Designing a minibinder against Listeria carbonic anhydrase

Target, carbonic anhydrase from Listeria (possibly a single domain of it): MKKTIIATALVLGIGTLAGCGTQSSDNTAKKDTAPKQETTVKATPNNEKQVLDWSYSGKTGPSNWGDIKPAYAISKTGKAQSPVKIDTSKTKKDAKITNITYKYQPTSFKLIRKDQMIQATAQPAKGRPDSTINVAGKDYTLKTINIHTPAEHQIDNKKMDAELQLVHTSKDNKTIIISVLVKSGAENKAIGDLTSVVANSTNNKEQPLKTTISTLGLIPTNDKHFTYQGSLTTPATTEGVTWFVYETPITMSTKQLDQLKSKLADNNRPTQPLNERVIYSN

Starting binder, 68 residues: ETYAEIIPRLLRRAERIRRAAARDARNDGGGEEAEARRKRTGEALASIAENIQFLREKLEKEQKEEQQ

The two are predicted to dock like this:
């Protein structure tokens, strides 16, 4: 089922390719297939020194992630990849597996951008508890908020302007991601200064937010949501992730969305086949 | 969405939680699992109250700055 050794055999047959990776021209053979990194620095869309070995366009873009290195192969061979399109007419109701209990605290974040990847790491105030959710009797701690523009998940083919992905892990390293879709509209005060910090971010440099975020304020009022088994949406695209995707978007102003897009434009992975998976709804 | 708009939204979330808890209590057989569920409900409601208080403080600060 997996990629089969075919890719490996091709690599081995073409492993002469490795020996031939444009080498003799010695110079500058600046083939884009050259391993990243060592000889030439590829520019990011922001004309900055690239940090990641993958990107959202070109030879290291999403359709090629599985070819960058073995650790990323599941992006091509996996059967439970994310994001997906959710067809609401094909979901199955299940109140128990869709039940989420929130114990969120207002908290601060520190943000790092690596090229077009954004991660805001939760920084609870000293002496304050972590924000958690409980799903099926088990606690998961909020670790990060990741951001994509435009949104990665689609519900009934609607493409939203952004997606907030609230990443949680349990003590035994299981992962739950809550997806909150965003459309243009009224300013969102719950997000604090996060969009401004993104817009002013220095690549690969950690920067704290100035404000505490009401993380519970980011969760839509309409409780309708879906759950399915998927993956991270950036390399290594590791599977075993439980997703919860809210149907109703929150809003951000055009200014807030422009701030995100100034550094994150088109950092969305294309939707992946659902395959044999079932999407449940509450 | 302004701070003033988020607060009633969180109050509605609390009401949904209270209604679900009342439903569960009518069907609850007791035991360790039922007690854990009640504790989680209480913690969720306390968390909502803390978030509402935080937002009220932000709203008050914002309104004072607008008056200056």
């Amino acid at each position: 089922m997996k990629k089969t050794i075919i890719a490996t055999a091709l690599v081995l047959g073409i492993g002469t390719l490795a020996g031939c990776g444009t080498q003799s021209s010695d110079n500058t053979a600046k083939k884009d297939t050259a391993p990243k990194q060592e000889t030439t620095v590829k520019a990011t869309p922001n004309n900055e020194k690239q940090v990641l070995d993958w990107s959202y366009s070109g030879k290291t873009g999403p359709s090629n992630w599985g070819d960058i290195k073995p650790a990323y192969a599941i992006s091509k061979t996996g059967k439970a990849q994310s994001p997906v399109k959710i067809d609401t007419s094909k979901t199955k109701k299940d109140a128990k597996i869709t039940n989420i209990t929130y114990k969120y605290q207002p908290t601060s974040f520190k943000l790092i951008r690596k090229d077009q990847m954004i991660q805001a790491t939760a920084q609870p105030a000293k002496g304050r508890p972590d924000s958690t959710i409980n799903v099926a009797g088990k606690d998961y701690t909020l670790k990060t908020i990741n951001i994509h523009t435009p949104a990665e998940h689609q519900i009934d083919n609607k493409k939203m302007d952004a997606e907030l992905q609230l990443v949680h892990t349990s003590k035994d390293n299981k992962t739950i991601i809550i997806s909150v879709l965003v459309k243009s509209g009224a300013e969102n005060k719950a997000i604090g200064d996060l969009t401004s910090v993104v817009a002013n971010s220095t690549n690969n440099k950690e920067q704290p937010l100035k404000t505490t975020i009401s993380t519970l304020g980011l969760i839509p009022t309409n409780d309708k949501h879906f759950t399915y088994q998927g993956s991270l949406t950036t390399p290594a695209t590791t599977e075993g992730v439980t997703w919860f995707v809210y149907e109703t978007p929150i809003t951000m102003s055009t200014k807030q969305l422009d701030q995100l897009k100034s550094k994150l434009a088109d950092n969305n992975r294309p939707t992946q086949p659902l395959n044999e998976r079932v999407i449940y709804s509450n | 969405e302004t701070y003033a708009e988020i607060i009633p939204r969180l109050l509605r979330r609390a009401e949904r939680i209270r209604r679900a808890a009342a439903r569960d209590a009518r069907n609850d057989g007791g035991g360790e699992e039922a007690e854990a569920r009640r504790k989680r409900t209480g913690e969720a409601l306390a968390s909502i109250a803390e978030n509402i208080q935080f937002l009220r403080e932000k709203l008050e600060k914002e309104q004072k700055e607008e008056q200056q």

The site on the target combined strand residues T101 to K103 and N134, loop residues including Y104 to P106, E187, S214 and T221, and helical residues K189, A190 and T215 to G217. The binder met it with two helices and its N-terminal loop. Every structure and outcome described here was computed, and none was confirmed by experiment.

Round 1. Incorporating A44V and L55I into the starting design was predicted to reduce affinity. In the binder's second helix, A44 had only grazed target T101 and Y102, while L55 had rested against target S214. The mutant could not be placed on the target with confidence, so there were no new contacts to compare. Both replacements branch at the beta carbon, which helices tend to disfavor, but neither could be blamed individually. The starting design remained the running best.

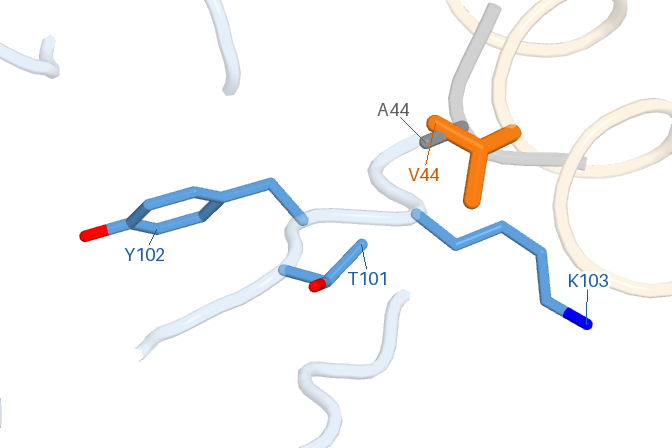
A44V beside target T101, Y102 and K103, with the old side chain in gray, the new one in orange and target residues in blue. Dashes in these pictures mark polar contacts in a single prediction; the text goes by what most predictions agree on, which may be fewer bonds.

Round 2. The predicted binding outcome for R12E, compared with the running best, was a gain. This first-helix position brushed target T221 both before and after, and binder R40 lost its hydrogen bond to target N134, so the contacts did not explain the improvement. Glutamate may have eased charge repulsion in a helix that also carried R9, R13 and R16. R12E was carried forward.

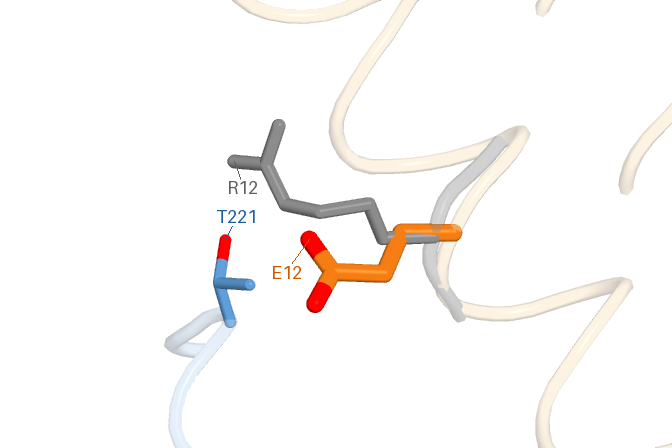
R12E next to target T221.

Round 3. Carrying Y3D, the binder formed a weaker modelled interaction than the running best. The first-helix tyrosine had lain against target K189, which aspartate hardly reached. Binder S47 gained a hydrogen bond, but losses elsewhere included the salt bridge from binder E62 to K189. A ring covering the lysine's hydrocarbon stem apparently served better than a short side chain of opposite charge. Y3D was dropped.

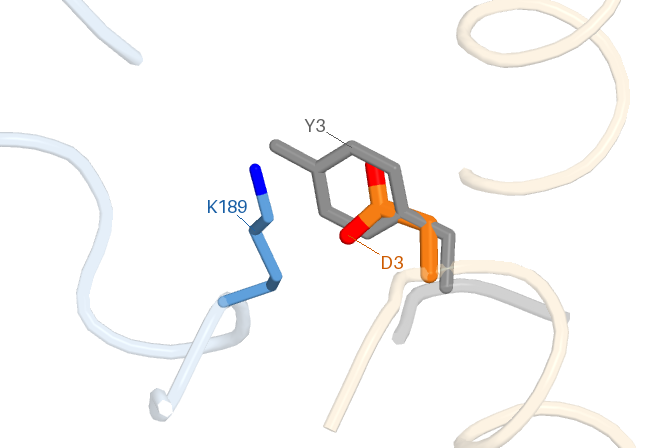
Y3D next to target K189.

Round 4. As a result of Y3F and N51H, predicted affinity increased. F3 covered target K189 as tyrosine had. In the second helix, N51 had hydrogen-bonded to the backbone of target Y104 and leaned on P106 and L216. H51 spread across target Q105, P106, S214, T215 and L216, with hydrogen bonds to S214 and the L216 backbone. Histidine offers both a flat surface and polar nitrogens, a plausible fit for this mixed patch, although neither mutation was tested alone. Both were kept.

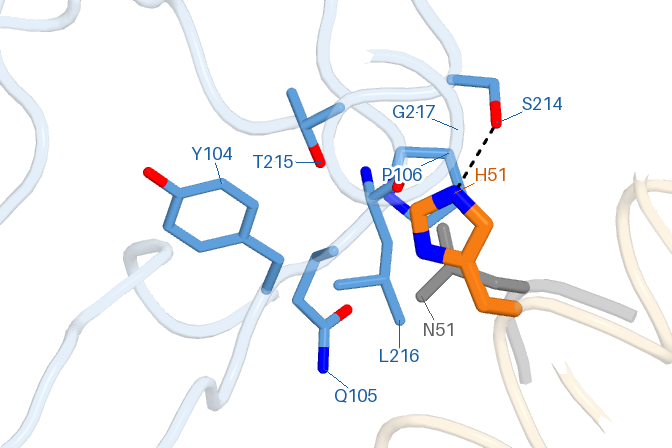
N51H among target Y104 to P106 and S214 to G217.

Round 5. Introducing E1W was predicted to lower affinity. The binder's first residue had made backbone-to-backbone hydrogen bonds with target E187 and K189, and tryptophan retained only the E187 link. Binder R9 also lost its bonds to the backbone of target G217 and I219, while binder R13 gained contact with I219. The bulky ring may have disturbed how the terminus sat. E1W was discarded.

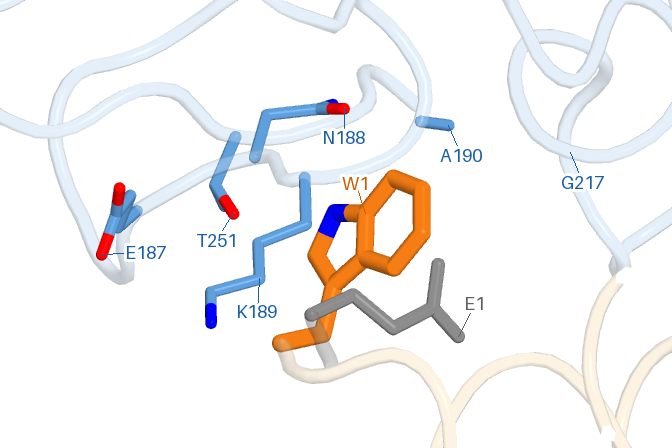
E1W with target E187 to A190, G217 and T251.

Round 6. For R37K and E50T, the computed outcome against the running best was a gain. Both lay in the second helix. Position 37 had no steady target contact with either side chain. E50 had skimmed target Q105, and T50 skimmed Q105 and P106. Such faint contacts offered no explanation, and the two effects could not be separated. Both mutations joined the running best.

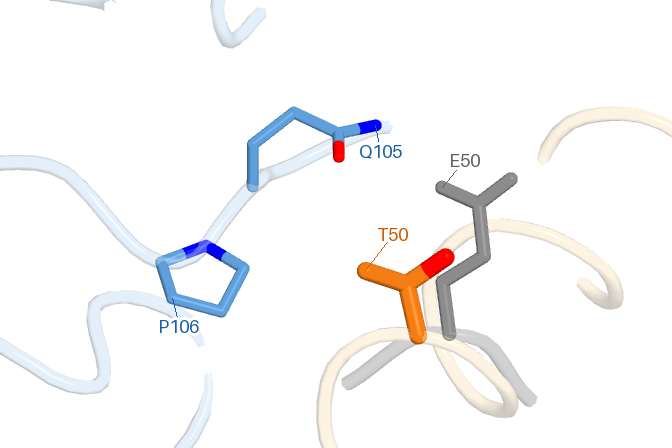
E50T near target Q105 and P106.

Round 7. With S47E, the binder's predicted interaction was far weaker than that of the running best. Serine had sat against target K103, and glutamate reached Q105 as well. One helical turn away, binder H51 had by now settled into hydrogen bonds with target T215 and the Y104 backbone. It lost these and its packing against Y104, instead bonding to S214 and leaning on T215. The longer, charged side chain probably crowded the histidine out of its arrangement. S47 stayed.

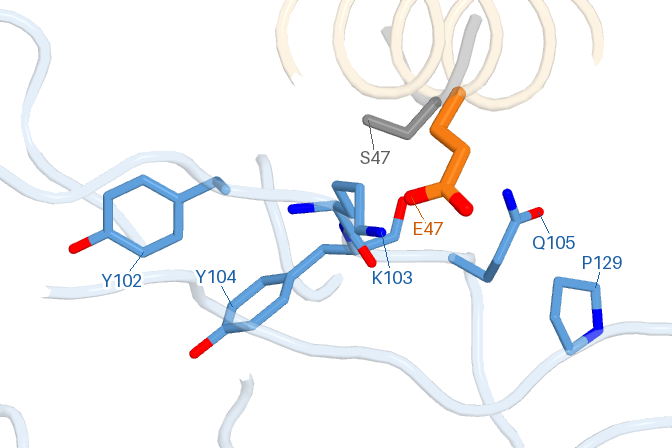
S47E with target Y102 to Q105 and P129.

Round 8. Following F3Y and R40Y, modelled affinity decreased. The restored Y3 still lay against target K189. In the second helix, Y40 kept arginine's contact with target N134 and added T101, so the contacts gave no clear reason for the loss. The returning hydroxyl or the missing positive charge could have mattered. Neither mutation was kept.

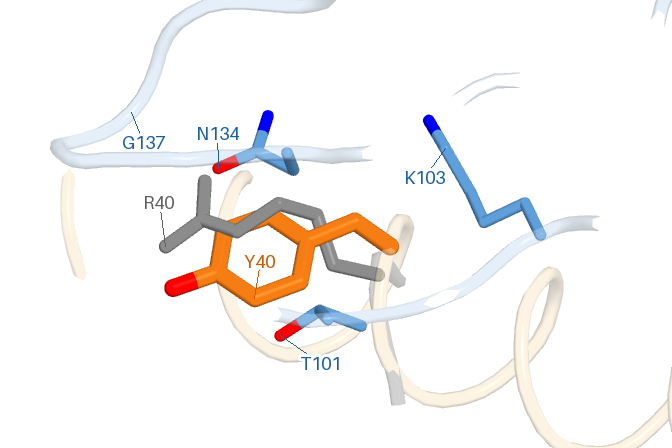
R40Y with target T101, K103, N134 and G137.

Round 9. Incorporating P8E and I48V was predicted to leave affinity about the same. Position 8, in the first helix, made no lasting target contact in either form. In the second helix, V48 sat against target L216, which isoleucine had only grazed. The first helix gained contacts with target K189, T221 and D223, but binder H51 lost its bond to the target's Y104 backbone. These changes may have offset one another, and the running best stood.

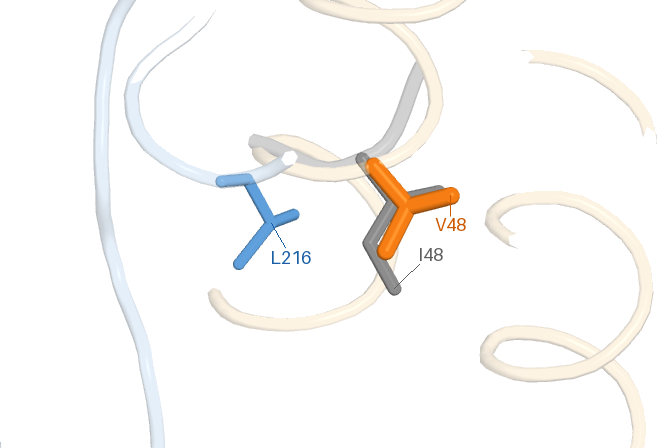
I48V beside target L216.

Round 10. The predicted outcome for R40K and L55F, relative to the running best, was a large loss. K40 touched target N134 as arginine had. L55 had been only lightly in touch with target S214, whereas F55 pressed against S214 and A190. Meanwhile, the hydrogen bond to the target's Y104 backbone passed from binder H51 to S47. The ring may have shifted the second helix, though R40K could also have contributed. Both were dropped.

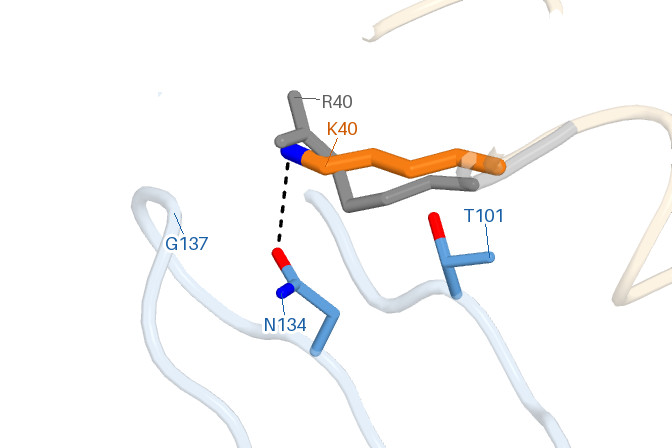
R40K with target T101, N134 and G137.

Round 11. Carrying E43Y and L55M, the binder was predicted to interact far more weakly than the running best. Y43, in the second helix, still lay against target K103 but could not make glutamate's salt bridge. M55 merely brushed target S214 and G217. Binder I6 lost contact with target A190, binder F54 lost target S214, and the Y104 bond again moved from H51 to S47. Losing the charge pair was a plausible cost, but it was not isolated. Neither mutation was retained.

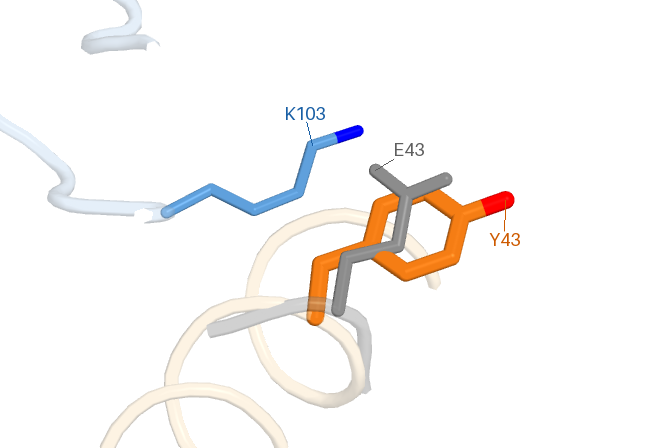
E43Y beside target K103.

Round 12. With E35Q and I48V, computed affinity roughly held. Position 35, in the second helix, had no steady contact before or after, and V48 again lay against target L216 more fully than isoleucine. Binder T50 gained contact with target P106. The Y104 bond passed from H51 to S47 here too, suggesting that this swap alone did not explain the large losses in rounds 10 and 11. The running best was unchanged.

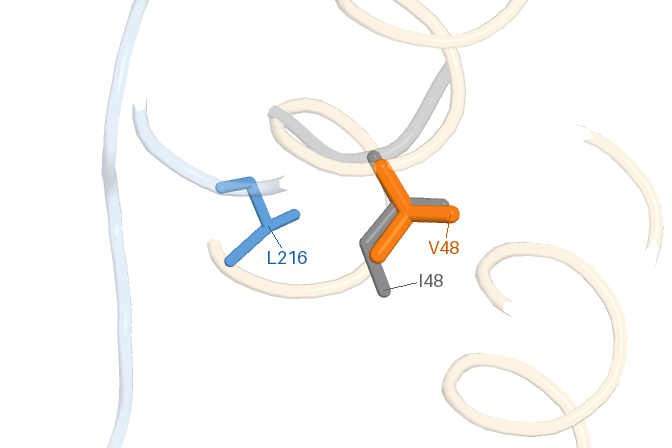
I48V shown with target L216.

Round 13. Introducing K64R was predicted to make little difference to affinity. Neither side chain steadily engaged the target from this position late in the second helix, and the positive charge was preserved, which was consistent with the outcome. K64R was not adopted.

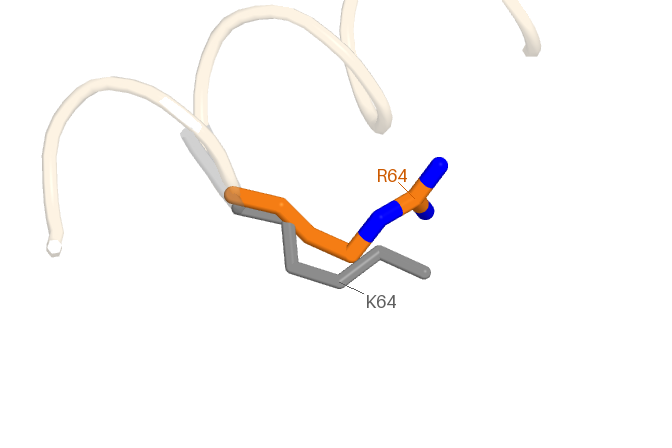
K64R, with no target residue near enough to be drawn.

Round 14. The modelled outcome for E1A and F54S, against the running best, was a wash. A1 kept the backbone bonds to target E187 and K189, which did not require glutamate's side chain. F54, in the second helix, had covered target P106, T212 and S214, while serine reached only P106. Binder R9 lost its hydrogen bonds to target G217, I219 and T221. In possible compensation, binder K58 bonded to target T212 and binder T50 settled against P106. Neither mutation was carried forward.

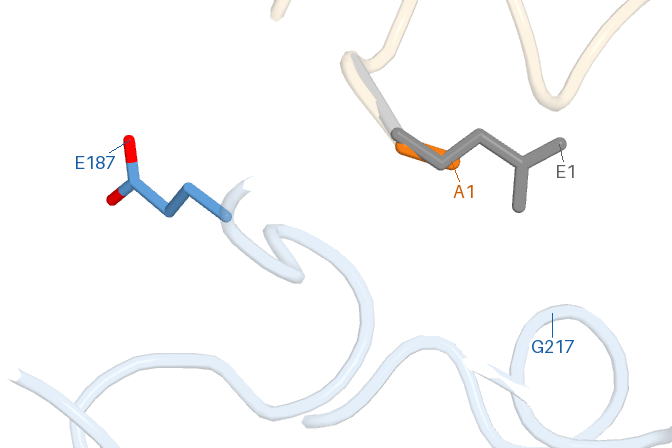
E1A with target E187 and G217.

The best design overall emerged in round 6 and carried Y3F, R12E, R37K, E50T and N51H. Its predicted binding was far better than that of the starting design, and its interface was modelled with confidence.

Final binder: ETFAEIIPRLLERAERIRRAAARDARNDGGGEEAEAKRKRTGEALASIATHIQFLREKLEKEQKEEQQ

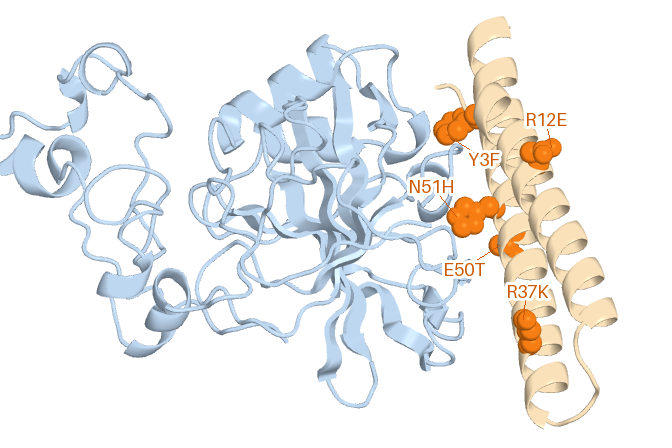
The whole final complex, with the target in pale blue, the binder in pale orange and side chains that differ from the start as orange spheres.

For this target, the predictions favored a second helix with histidine at 51, packing and hydrogen-bonding between target Y104 to P106 and S214 to L216. Beside it they favored a small serine at 47 and an acidic residue at 43, both facing target K103. On the first helix they favored an aromatic ring at 3 against target K189, which also paired with binder E62. Binder I6, L10 and R13 covered target A190 and L216, and binder R9 supplied hydrogen bonds, though none of these was mutated. Glutamate at 12, and the K37 and T50 pair, were favored despite little direct contact. Valine at 48, alanine at 1 and serine at 54 were tolerated in the combinations tried.

The predictions disfavored tryptophan at binder position 1, aspartate at 3 and especially glutamate at 47. Every replacement of binder R40, E43 or L55 also fared worse, always alongside another mutation, so keeping those residues was the cautious reading. Added packing from a larger side chain was not enough to secure a predicted gain, particularly where existing polar contacts were disturbed.